Target, a cyclin-dependent kinases regulatory subunit from Amniota: LRTIEWYRHVMLPKDIAKLVPKTHLMSESEWRNLGIQQSQGWVHYMTHESEPHILLFRRPPPKKPKK

Starting antibody Fv: VH: EVQLLESGGGLVRPGGSLRLSCAASEFTFKYYDMVWVRQAPGKGLEWVSAIIFDGSKTYYADSVKSRFTISRDNSKNTLYLQMNSLRAEDTAVYYCARKGEIGSNDFDLWGRGTLVTVSS VL: QSVLTQPPSVSAAPGQKVAVSCSGSSSNIGGDYVSWYQQLPGTAPKLLIYDNNKRASGIPDRFSGSKSGTSATLGITGLQTGDEADYYCGTLDYSLDALVFGGGTRLTVL

Co-folded model of the target and the binder:
């Protein structure tokens, strides 16, 4: 179901941007290994083709906790 | 220093229209989701509308749907709220706010607000 | 009024501590990230806490946040007269598909 969700842009130094995989969207461990520091739950959403040093993340609502 | 500055508030009769502007400075506006939040005199905060960084998704509180339109012009670093069919209950200070970089539901920069008074 | 319930007021002496509660439901506090705002008289709101328990930049560690079940709490220790303000909780509500704020709590430092 659609819900409100937020987006953020992360600017990488261009040398680090060259290390971003072009074959898949990064997992949390992958983007943390590149030195990105942000809260849990941000999901790599896209990398701009024209601005490859800029990553776009979205943050969906958290899953409901188990009862 | 980063800033948001609202303008366009004023006195209007019921059924009238106003357009609010929110000018952003000293940050890259086009990367940030934005909201409007209002506060009636002596009352609490009420969310009005949200727009994501590129303008492609917009959201509205039920109380303003179909009457208010949020938009942005990233080339002018400006957020807008077009308010039509205004009612007395729309009387409030209107704040624009920027979604923070790190968390969810965190608005880390607010303007000073602009007063809208709807009165006959 | 608000789907998030806060006490209208709290008070304590300088140097003491208070807790400001925010009671909601599984469709909001129970299922999404909570933020807290301070509004000093005559000013715009200021972010204190995001993601339930993380302090915003520049916020002293005497401000803390927590969440349990469908309730959230803002804690303030070492109260100062400058802490007199209105405090709001905020989060998303899945059922309303809306950002919601509590009704606000006025803190008085006696």
């Amino acid at each position: 179901l659609r819900t409100i969700e937020w987006y953020r842009h992360v600017m990488l130094p261009k040398d680090i941007a060259k290390l971003v995989p072009k074959t898949h969207l990064m997992s949390e461990s992958e983007w943390r290994n590149l030195g990105i520091q942000q809260s849990q739950g941000w999901v790599h959403y896209m990398t701009h083709e024209s601005e490859p040093h800029i990553l776009l993340f979205r943050r969906p609502p958290p899953k409901k906790p188990k009862k | 220093e980063v800033q948001l500055l609202e303008s366009g508030g004023g006195l209007v009769r019921p059924g009238g229209s106003l357009r609010l502007s929110c000018a952003a400075s000293e940050f890259t506006f086009k990367y940030y989701d934005m909201v409007w939040v209002r506060q009636a005199p002596g009352k609490g905060l009420e969310w009005v509308s949200a727009i994501i960084f590129d303008g492609s998704k917009t959201y509205y509180a039920d109380s303003v749907k179909s009457r208010f339109t949020i938009s942005r012009d990233n080339s002018k670093n400006t957020l807008y709220l077009q308010m039509n069919s205004l009612r007395a209950e729309d009387t409030a200070v209107y704040y624009c706010a920027r979604k923070g970089e790190i968390g969810s539901n965190d608005f880390d920069l607010w303007g000073r607000g602009t007063l809208v008074t709807v009165s006959s | 009024q608000s789907v998030l319930t806060q006490p209208p007021s709290v008070s304590a002496a300088p140097g003491q501590k208070v807790a400001v509660s925010c009671s909601g439901s599984s469709s909001n506090i129970g299922g999404d990230y909570v933020s807290w705002y301070q509004q000093l008289p005559g000013t715009a709101p200021k972010l204190l806490i995001y993601d339930n328990n993380k302090r915003a930049s520049g916020i002293p560690d005497r401000f803390s946040g927590s969440k349990s079940g469908t309730s959230a709490t803002l804690g303030i220790t070492g109260l100062q007269t400058g802490d007199e303000a209105d405090y709001y909780c905020g989060t998303l509500d899945y059922s309303l598909d809306a950002l919601v704020f509590g009704g606000g709590t006025r803190l008085t430092v006696l």

The site comprised strand residues, including Trp6 to His9 and Arg59, and loops around Ile4, Ser39, Trp42 and Pro62. Numbering is sequential along each chain. Antibody residues are marked VH or VL, and unmarked residues are the target's. All structures and binding effects were predicted by evaluating modelled interfaces, and none was measured. Each candidate was compared with the baseline, the best design up to that point.

The first candidate, VH Y31N with VH S104D, was predicted to be harmless. In CDR-H3, VH Ser104 had hydrogen-bonded to Arg59. The aspartate formed a salt bridge there and hydrogen-bonded to Ser39 and Trp42, displacing the bonds VH Ile102 had made to them. In CDR-H1, the smaller VH Asn31 kept the backbone bond to His9 but lost Met11. Gains and losses may have cancelled, and the baseline stayed.

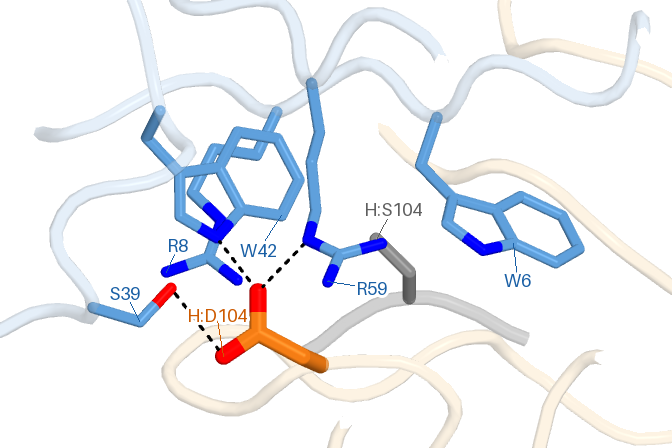
VH S104D near Ser39, Trp42 and Arg59, with the old side chain gray, the new one orange and target residues blue. The close-ups each come from a single predicted structure, whose polar contacts are dashed; a bond that most other predictions lack is treated as absent in the text.

Pairing VH E101D with VH S104D was predicted to be helpful. VH Asp104 again set its carboxylate against positively charged Arg59 and bonded to Ser39 and Trp42. VH Asp101 only grazed Arg8, where the glutamate had packed and made a backbone bond, but VH Gly103 now bonded to that arginine. The advantage over the previous candidate could have come from shortening VH Glu101 or from keeping VH Tyr31. Both mutations entered the baseline.

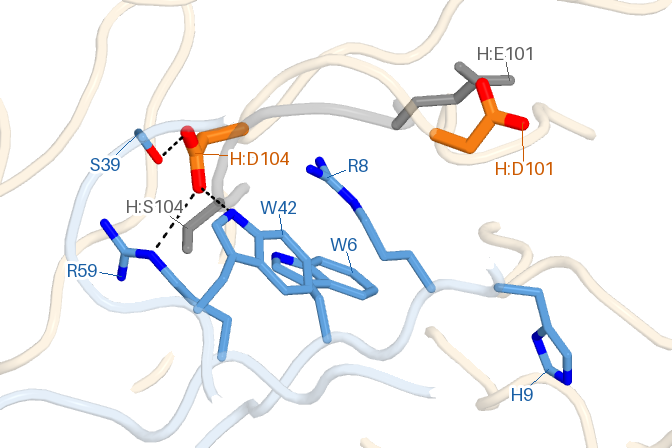
VH S104D and VH E101D with Arg8, His9, Ser39, Trp42 and Arg59.

VL G30V and VL Y33H, both in CDR-L1, were predicted to be harmless. VL position 30 went from brushing Lys67 to no lasting contact, and the histidine gave up most of the tyrosine's packing on Ser39 and Arg59. VL Asp32 also lost a salt bridge to Arg59. These contacts apparently mattered little, and neither mutation was kept.

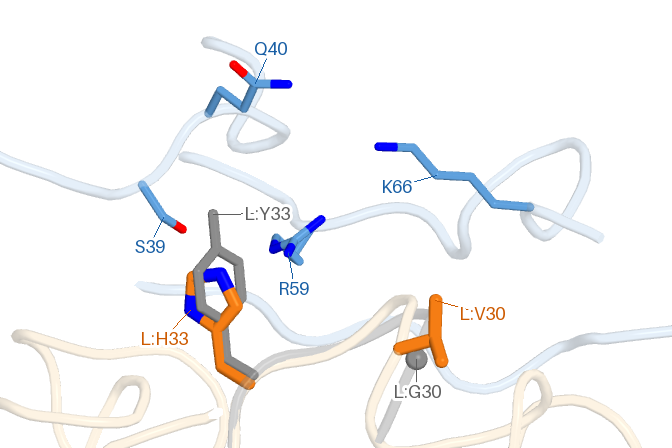
VL Y33H and VL G30V with Ser39, Gln40, Arg59 and Lys66.

The combination of VH I52P and VL G31Y was predicted to be helpful. In CDR-H2, proline lay against Tyr7 as isoleucine had. VL Gly31 had made no stable contact, whereas the tyrosine packed along Pro62, Lys64 and Pro65, hydrogen-bonded to the Pro62 backbone and paired its own backbone with that of Lys66. Aromatic rings suit proline rings and the aliphatic stems of lysines, so this grip on the C-terminal tail was the likelier source of the gain. Both mutations were carried forward.

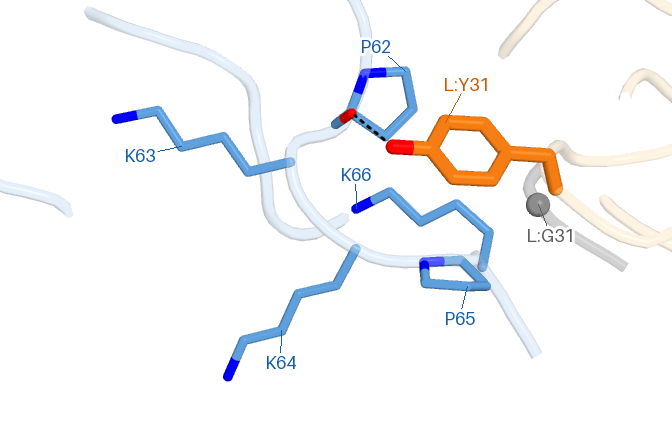
VL G31Y beside the tail from Pro62 to Lys66.

VH D33G with VL Y94N was predicted to be very harmful. VH Asp33 in CDR-H1 had packed on Trp6 and Tyr7 and bonded to the Tyr7 backbone, all of which glycine lost. In CDR-L3, VL Tyr94 had covered Thr3, Pro61 and Pro62 and bonded to Arg59, while asparagine reached only Arg2. Either loss could have explained the drop.

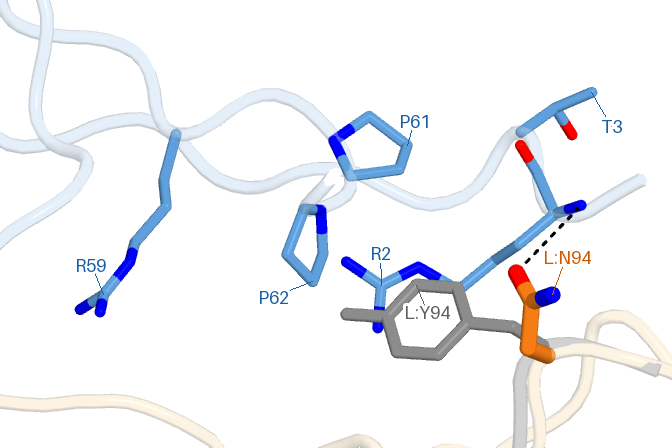
VL Y94N with Arg2, Thr3, Arg59, Pro61 and Pro62.

A large harmful effect was predicted for VH D104S plus VL Y31E. Serine kept a backbone bond to Ser39 but lost the Arg59 salt bridge and the Trp42 bond. Glutamate scarcely reached Pro62, so the tail packing vanished too. A negative charge might seem suited to a lysine-rich tail, but it formed no salt bridge there.

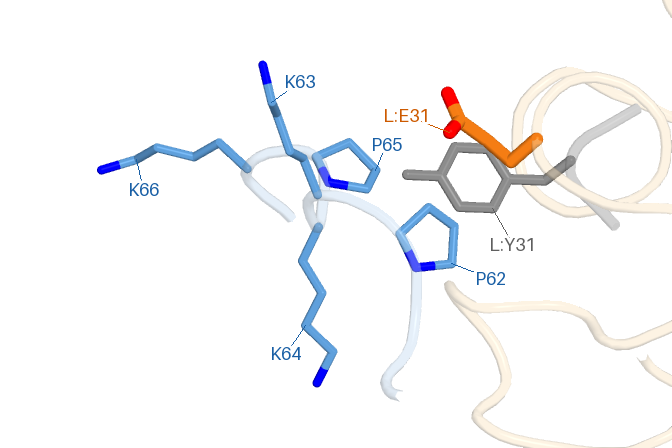
VL Y31E with Pro62, Lys63, Lys64, Pro65 and Lys66.

VH D33E together with VH D104T was predicted to be strongly harmful. VH Glu33 still rested on Trp6 and Tyr7 but missed the Tyr7 backbone, suggesting that this bond depended on side-chain length as well as charge. VH Thr104 packed on Arg59 and made a backbone bond to Trp6, without aspartate's salt bridge or its bonds to Ser39 and Trp42.

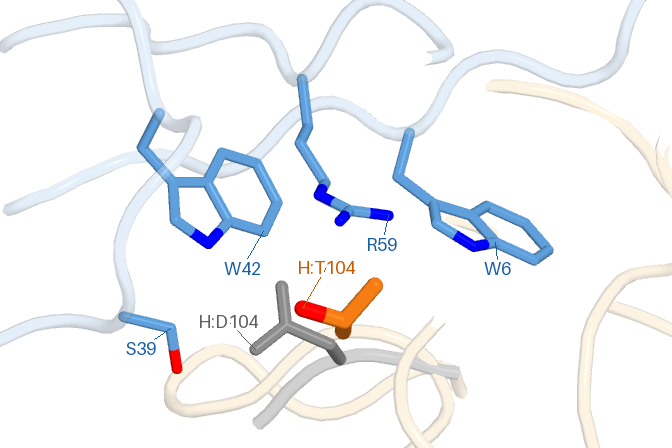
VH D104T among Trp6, Ser39, Trp42 and Arg59.

For VH Y31T and VH D33Y, the prediction was very harmful. The complex could not be modelled reliably, leaving the new contacts unknown. The original CDR-H1 residues had spanned Trp6, Tyr7, His9 and Met11, and a bulky tyrosine may not have fitted where VH Asp33 met the Tyr7 backbone.

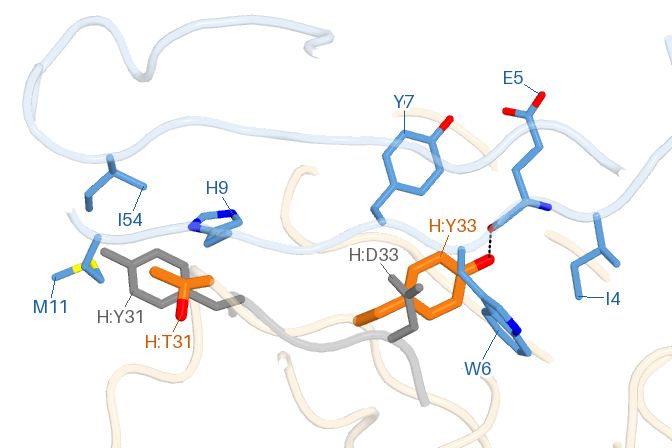
VH D33Y and VH Y31T with Trp6, Tyr7, His9 and Met11.

The candidate carrying VH D104F and VL D97N was predicted to be highly harmful. Phenylalanine spread over Ser39 to Trp42 and Arg59, but its ring could make none of the carboxylate's polar bonds. In CDR-L3, VL Asn97 kept the Thr3 packing and Ile4 backbone bond and added a bond to the Arg2 backbone. The loss of VH Asp104 therefore looked the more probable cause.

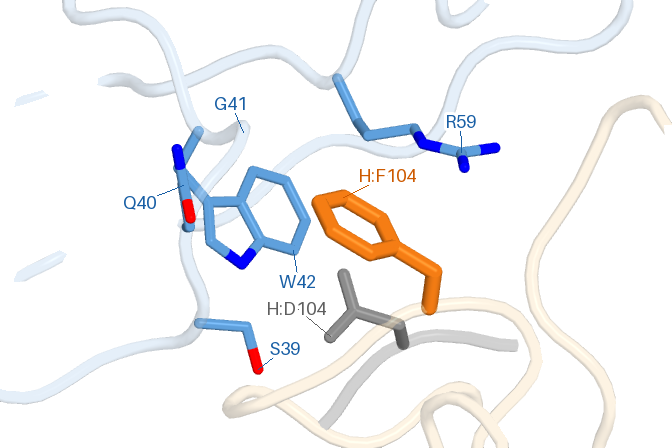
VH D104F against Ser39, Gln40, Gly41, Trp42 and Arg59.

VH D104S combined with VL Y31D was predicted to be very harmful. Serine again lacked the salt bridge to Arg59, and the short VL Asp31 made only glancing contact with Pro62. Like glutamate, it failed to replace the ring along the tail, though the accompanying serine obscured how much that alone cost.

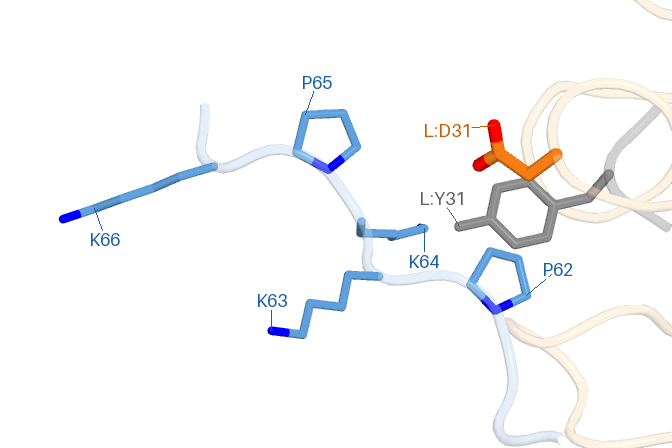
VL Y31D next to the segment from Pro62 to Lys66.

Together, VH Y59G, VH N105L and VL G30L were predicted to be severely harmful, and no trustworthy binding mode emerged. VH Tyr59 in CDR-H2 had covered Arg2, Thr3 and Ile4, and VH Asn105 in CDR-H3 had hydrogen-bonded to Trp6. Glycine offers no ring and leucine no polar side chain, making both more obvious suspects than the change to VL Gly30, which had merely skimmed Pro65.

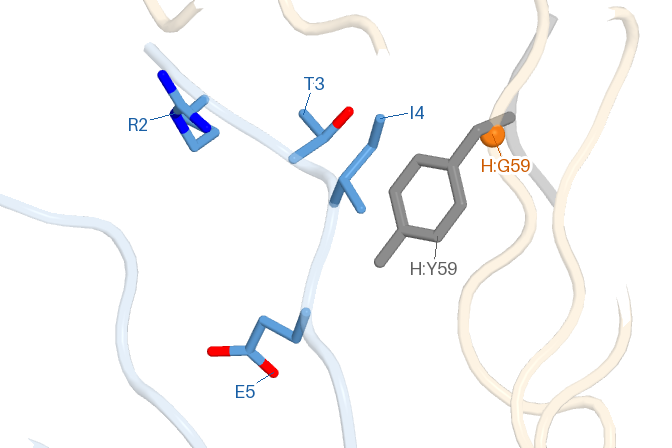
VH Y59G with Arg2, Thr3, Ile4 and Glu5.

VH K57S, VH G100S and VL N52Y were jointly predicted to be helpful. The mutated positions did not show why: VH Ser57 in CDR-H2 lost the lysine's bond to Tyr7, VH position 100 in CDR-H3 remained marginal to Arg8, and VL Tyr52 in CDR-L2 lost a bond to the Lys67 backbone. Elsewhere, VH Asp104 gained a salt bridge to Lys66, VH Asn105 bonded to Arg59, and VH Ala50 packed on Trp6 again. The benefit may have been indirect, and all three joined the baseline.

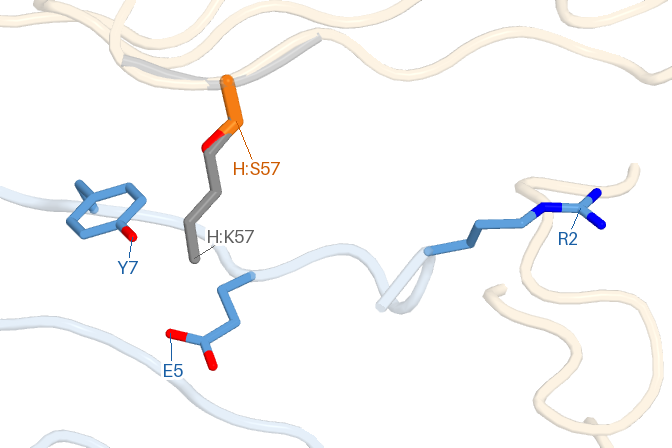
VH K57S near Arg2, Glu5 and Tyr7.

In CDR-L3, VL L92I with VL D97N was predicted to be harmless. Isoleucine drew back from Ile4 and Trp6, while VL Leu99 moved against Trp6, perhaps compensating. Asparagine traded the Thr3 hydrogen bond for bonds to the Arg2 and Ile4 backbone. The pair was not kept, but its tolerance further implicated VH D104F in the earlier drop.

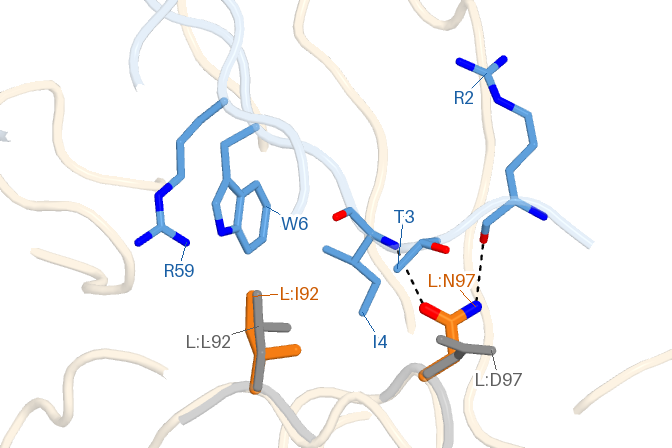
VL D97N and VL L92I with Arg2, Thr3, Ile4, Trp6 and Arg59.

The set of VH D33I, VL Y33D and VL Y94I was predicted to be very harmful and gave no dependable model of the complex. It removed the carboxylate that bonded to the Tyr7 backbone, the ring against Lys66, and the ring over Pro61 and Pro62. Their separate costs could not be resolved.

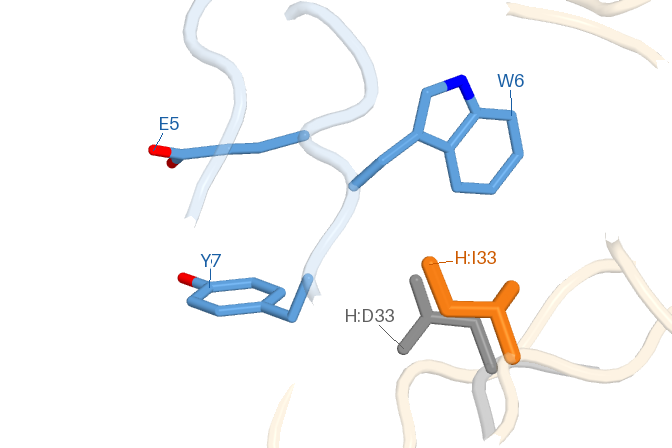
VH D33I beside Glu5, Trp6 and Tyr7.

VH D101W with VL Y31F was predicted to be harmful. Tryptophan kept the backbone bond to Arg8 and added packing on Arg8, His9 and Met11, but neighbouring VH Ile102 lost its Arg8 bond. Phenylalanine preserved the tail packing yet, lacking a hydroxyl, lost the bonds to the Pro62 and Lys63 backbone. The missing hydrogen bonds may have outweighed the added surface.

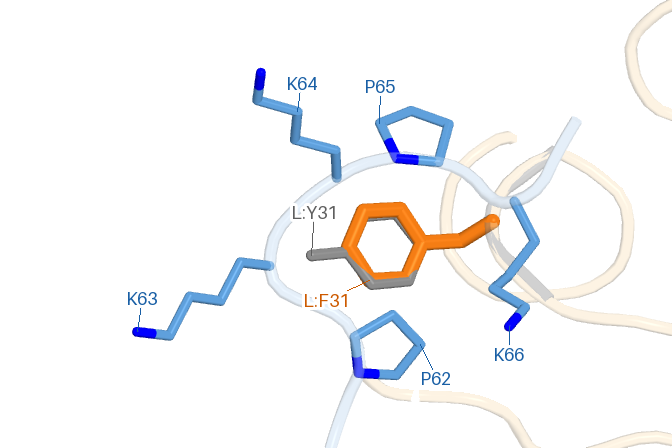
VL Y31F alongside Pro62, Lys63, Lys64, Pro65 and Lys66.

Introducing VH Y31S and VH K99V was predicted to be strongly harmful. Serine lost the backbone bond to His9 and the packing on His9 and Met11. In CDR-H3, valine still touched Trp6 and removed a positive charge close to Arg8, which might have been expected to help. VH Lys99 may have had a role that its contacts did not reveal, or the release of His9 may have dominated.

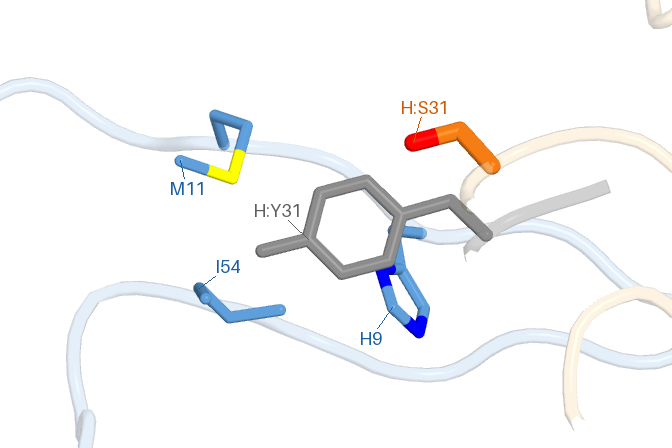
VH Y31S with His9, Met11 and Ile54.

VH Y31T with VL Y31W was predicted to be harmless and was not adopted. Threonine kept packing on His9, though it lost Met11 and the backbone bond. Its tolerance here pointed to VH D33Y as the problem in their earlier pairing. Tryptophan covered Pro62 to Pro65 and retained the bonds to Pro62 and Lys66, consistent with a preference for an aromatic side chain able to donate a hydrogen bond.

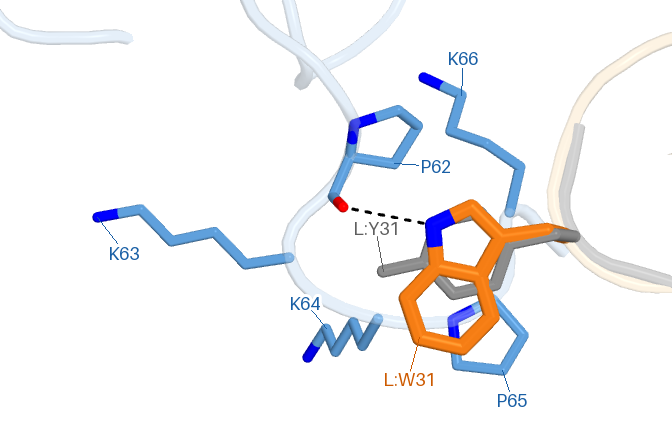
VL Y31W along the stretch from Pro62 to Lys66.

The best design carried VH I52P, K57S, G100S, E101D and S104D, with VL G31Y and N52Y. It was predicted to bind far better than the starting antibody, through a confidently modelled interface.

Final sequence: VH: EVQLLESGGGLVRPGGSLRLSCAASEFTFKYYDMVWVRQAPGKGLEWVSAIPFDGSSTYYADSVKSRFTISRDNSKNTLYLQMNSLRAEDTAVYYCARKSDIGDNDFDLWGRGTLVTVSS VL: QSVLTQPPSVSAAPGQKVAVSCSGSSSNIGYDYVSWYQQLPGTAPKLLIYDYNKRASGIPDRFSGSKSGTSATLGITGLQTGDEADYYCGTLDYSLDALVFGGGTRLTVL

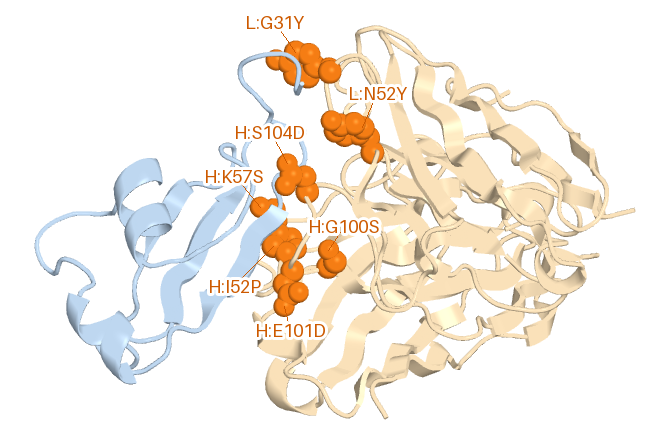
The final complex, with the target pale blue, the antibody pale orange and side chains that differ from the start as orange spheres.

Overall, the predictions favored a binder that gripped the strand around Trp6, the polar patch at Arg59 and the C-terminal tail together. They favored a short carboxylate at VH 33 for the Tyr7 backbone, and another at VH 104 for Arg59, Ser39, Trp42 and Lys66. The tail was best met at VL 31 by tyrosine or tryptophan, which combined packing with hydrogen bonding. The preferred designs also kept VL Tyr94 over Pro61 and Pro62, VH Tyr59 over Ile4, and VH Lys99 and VH Asn105 against Trp6. VH 31 tolerated smaller residues in candidates that still packed on His9.

The predictions disfavored replacing either key aspartate, putting an acid at VL 31, or stripping the rings from VH 59 and VL 94. Added bulk at VH 101 or VH 104 did not pay off when hydrogen bonds were lost. Because mutations always came in groups, each of these single-position preferences remained an inference.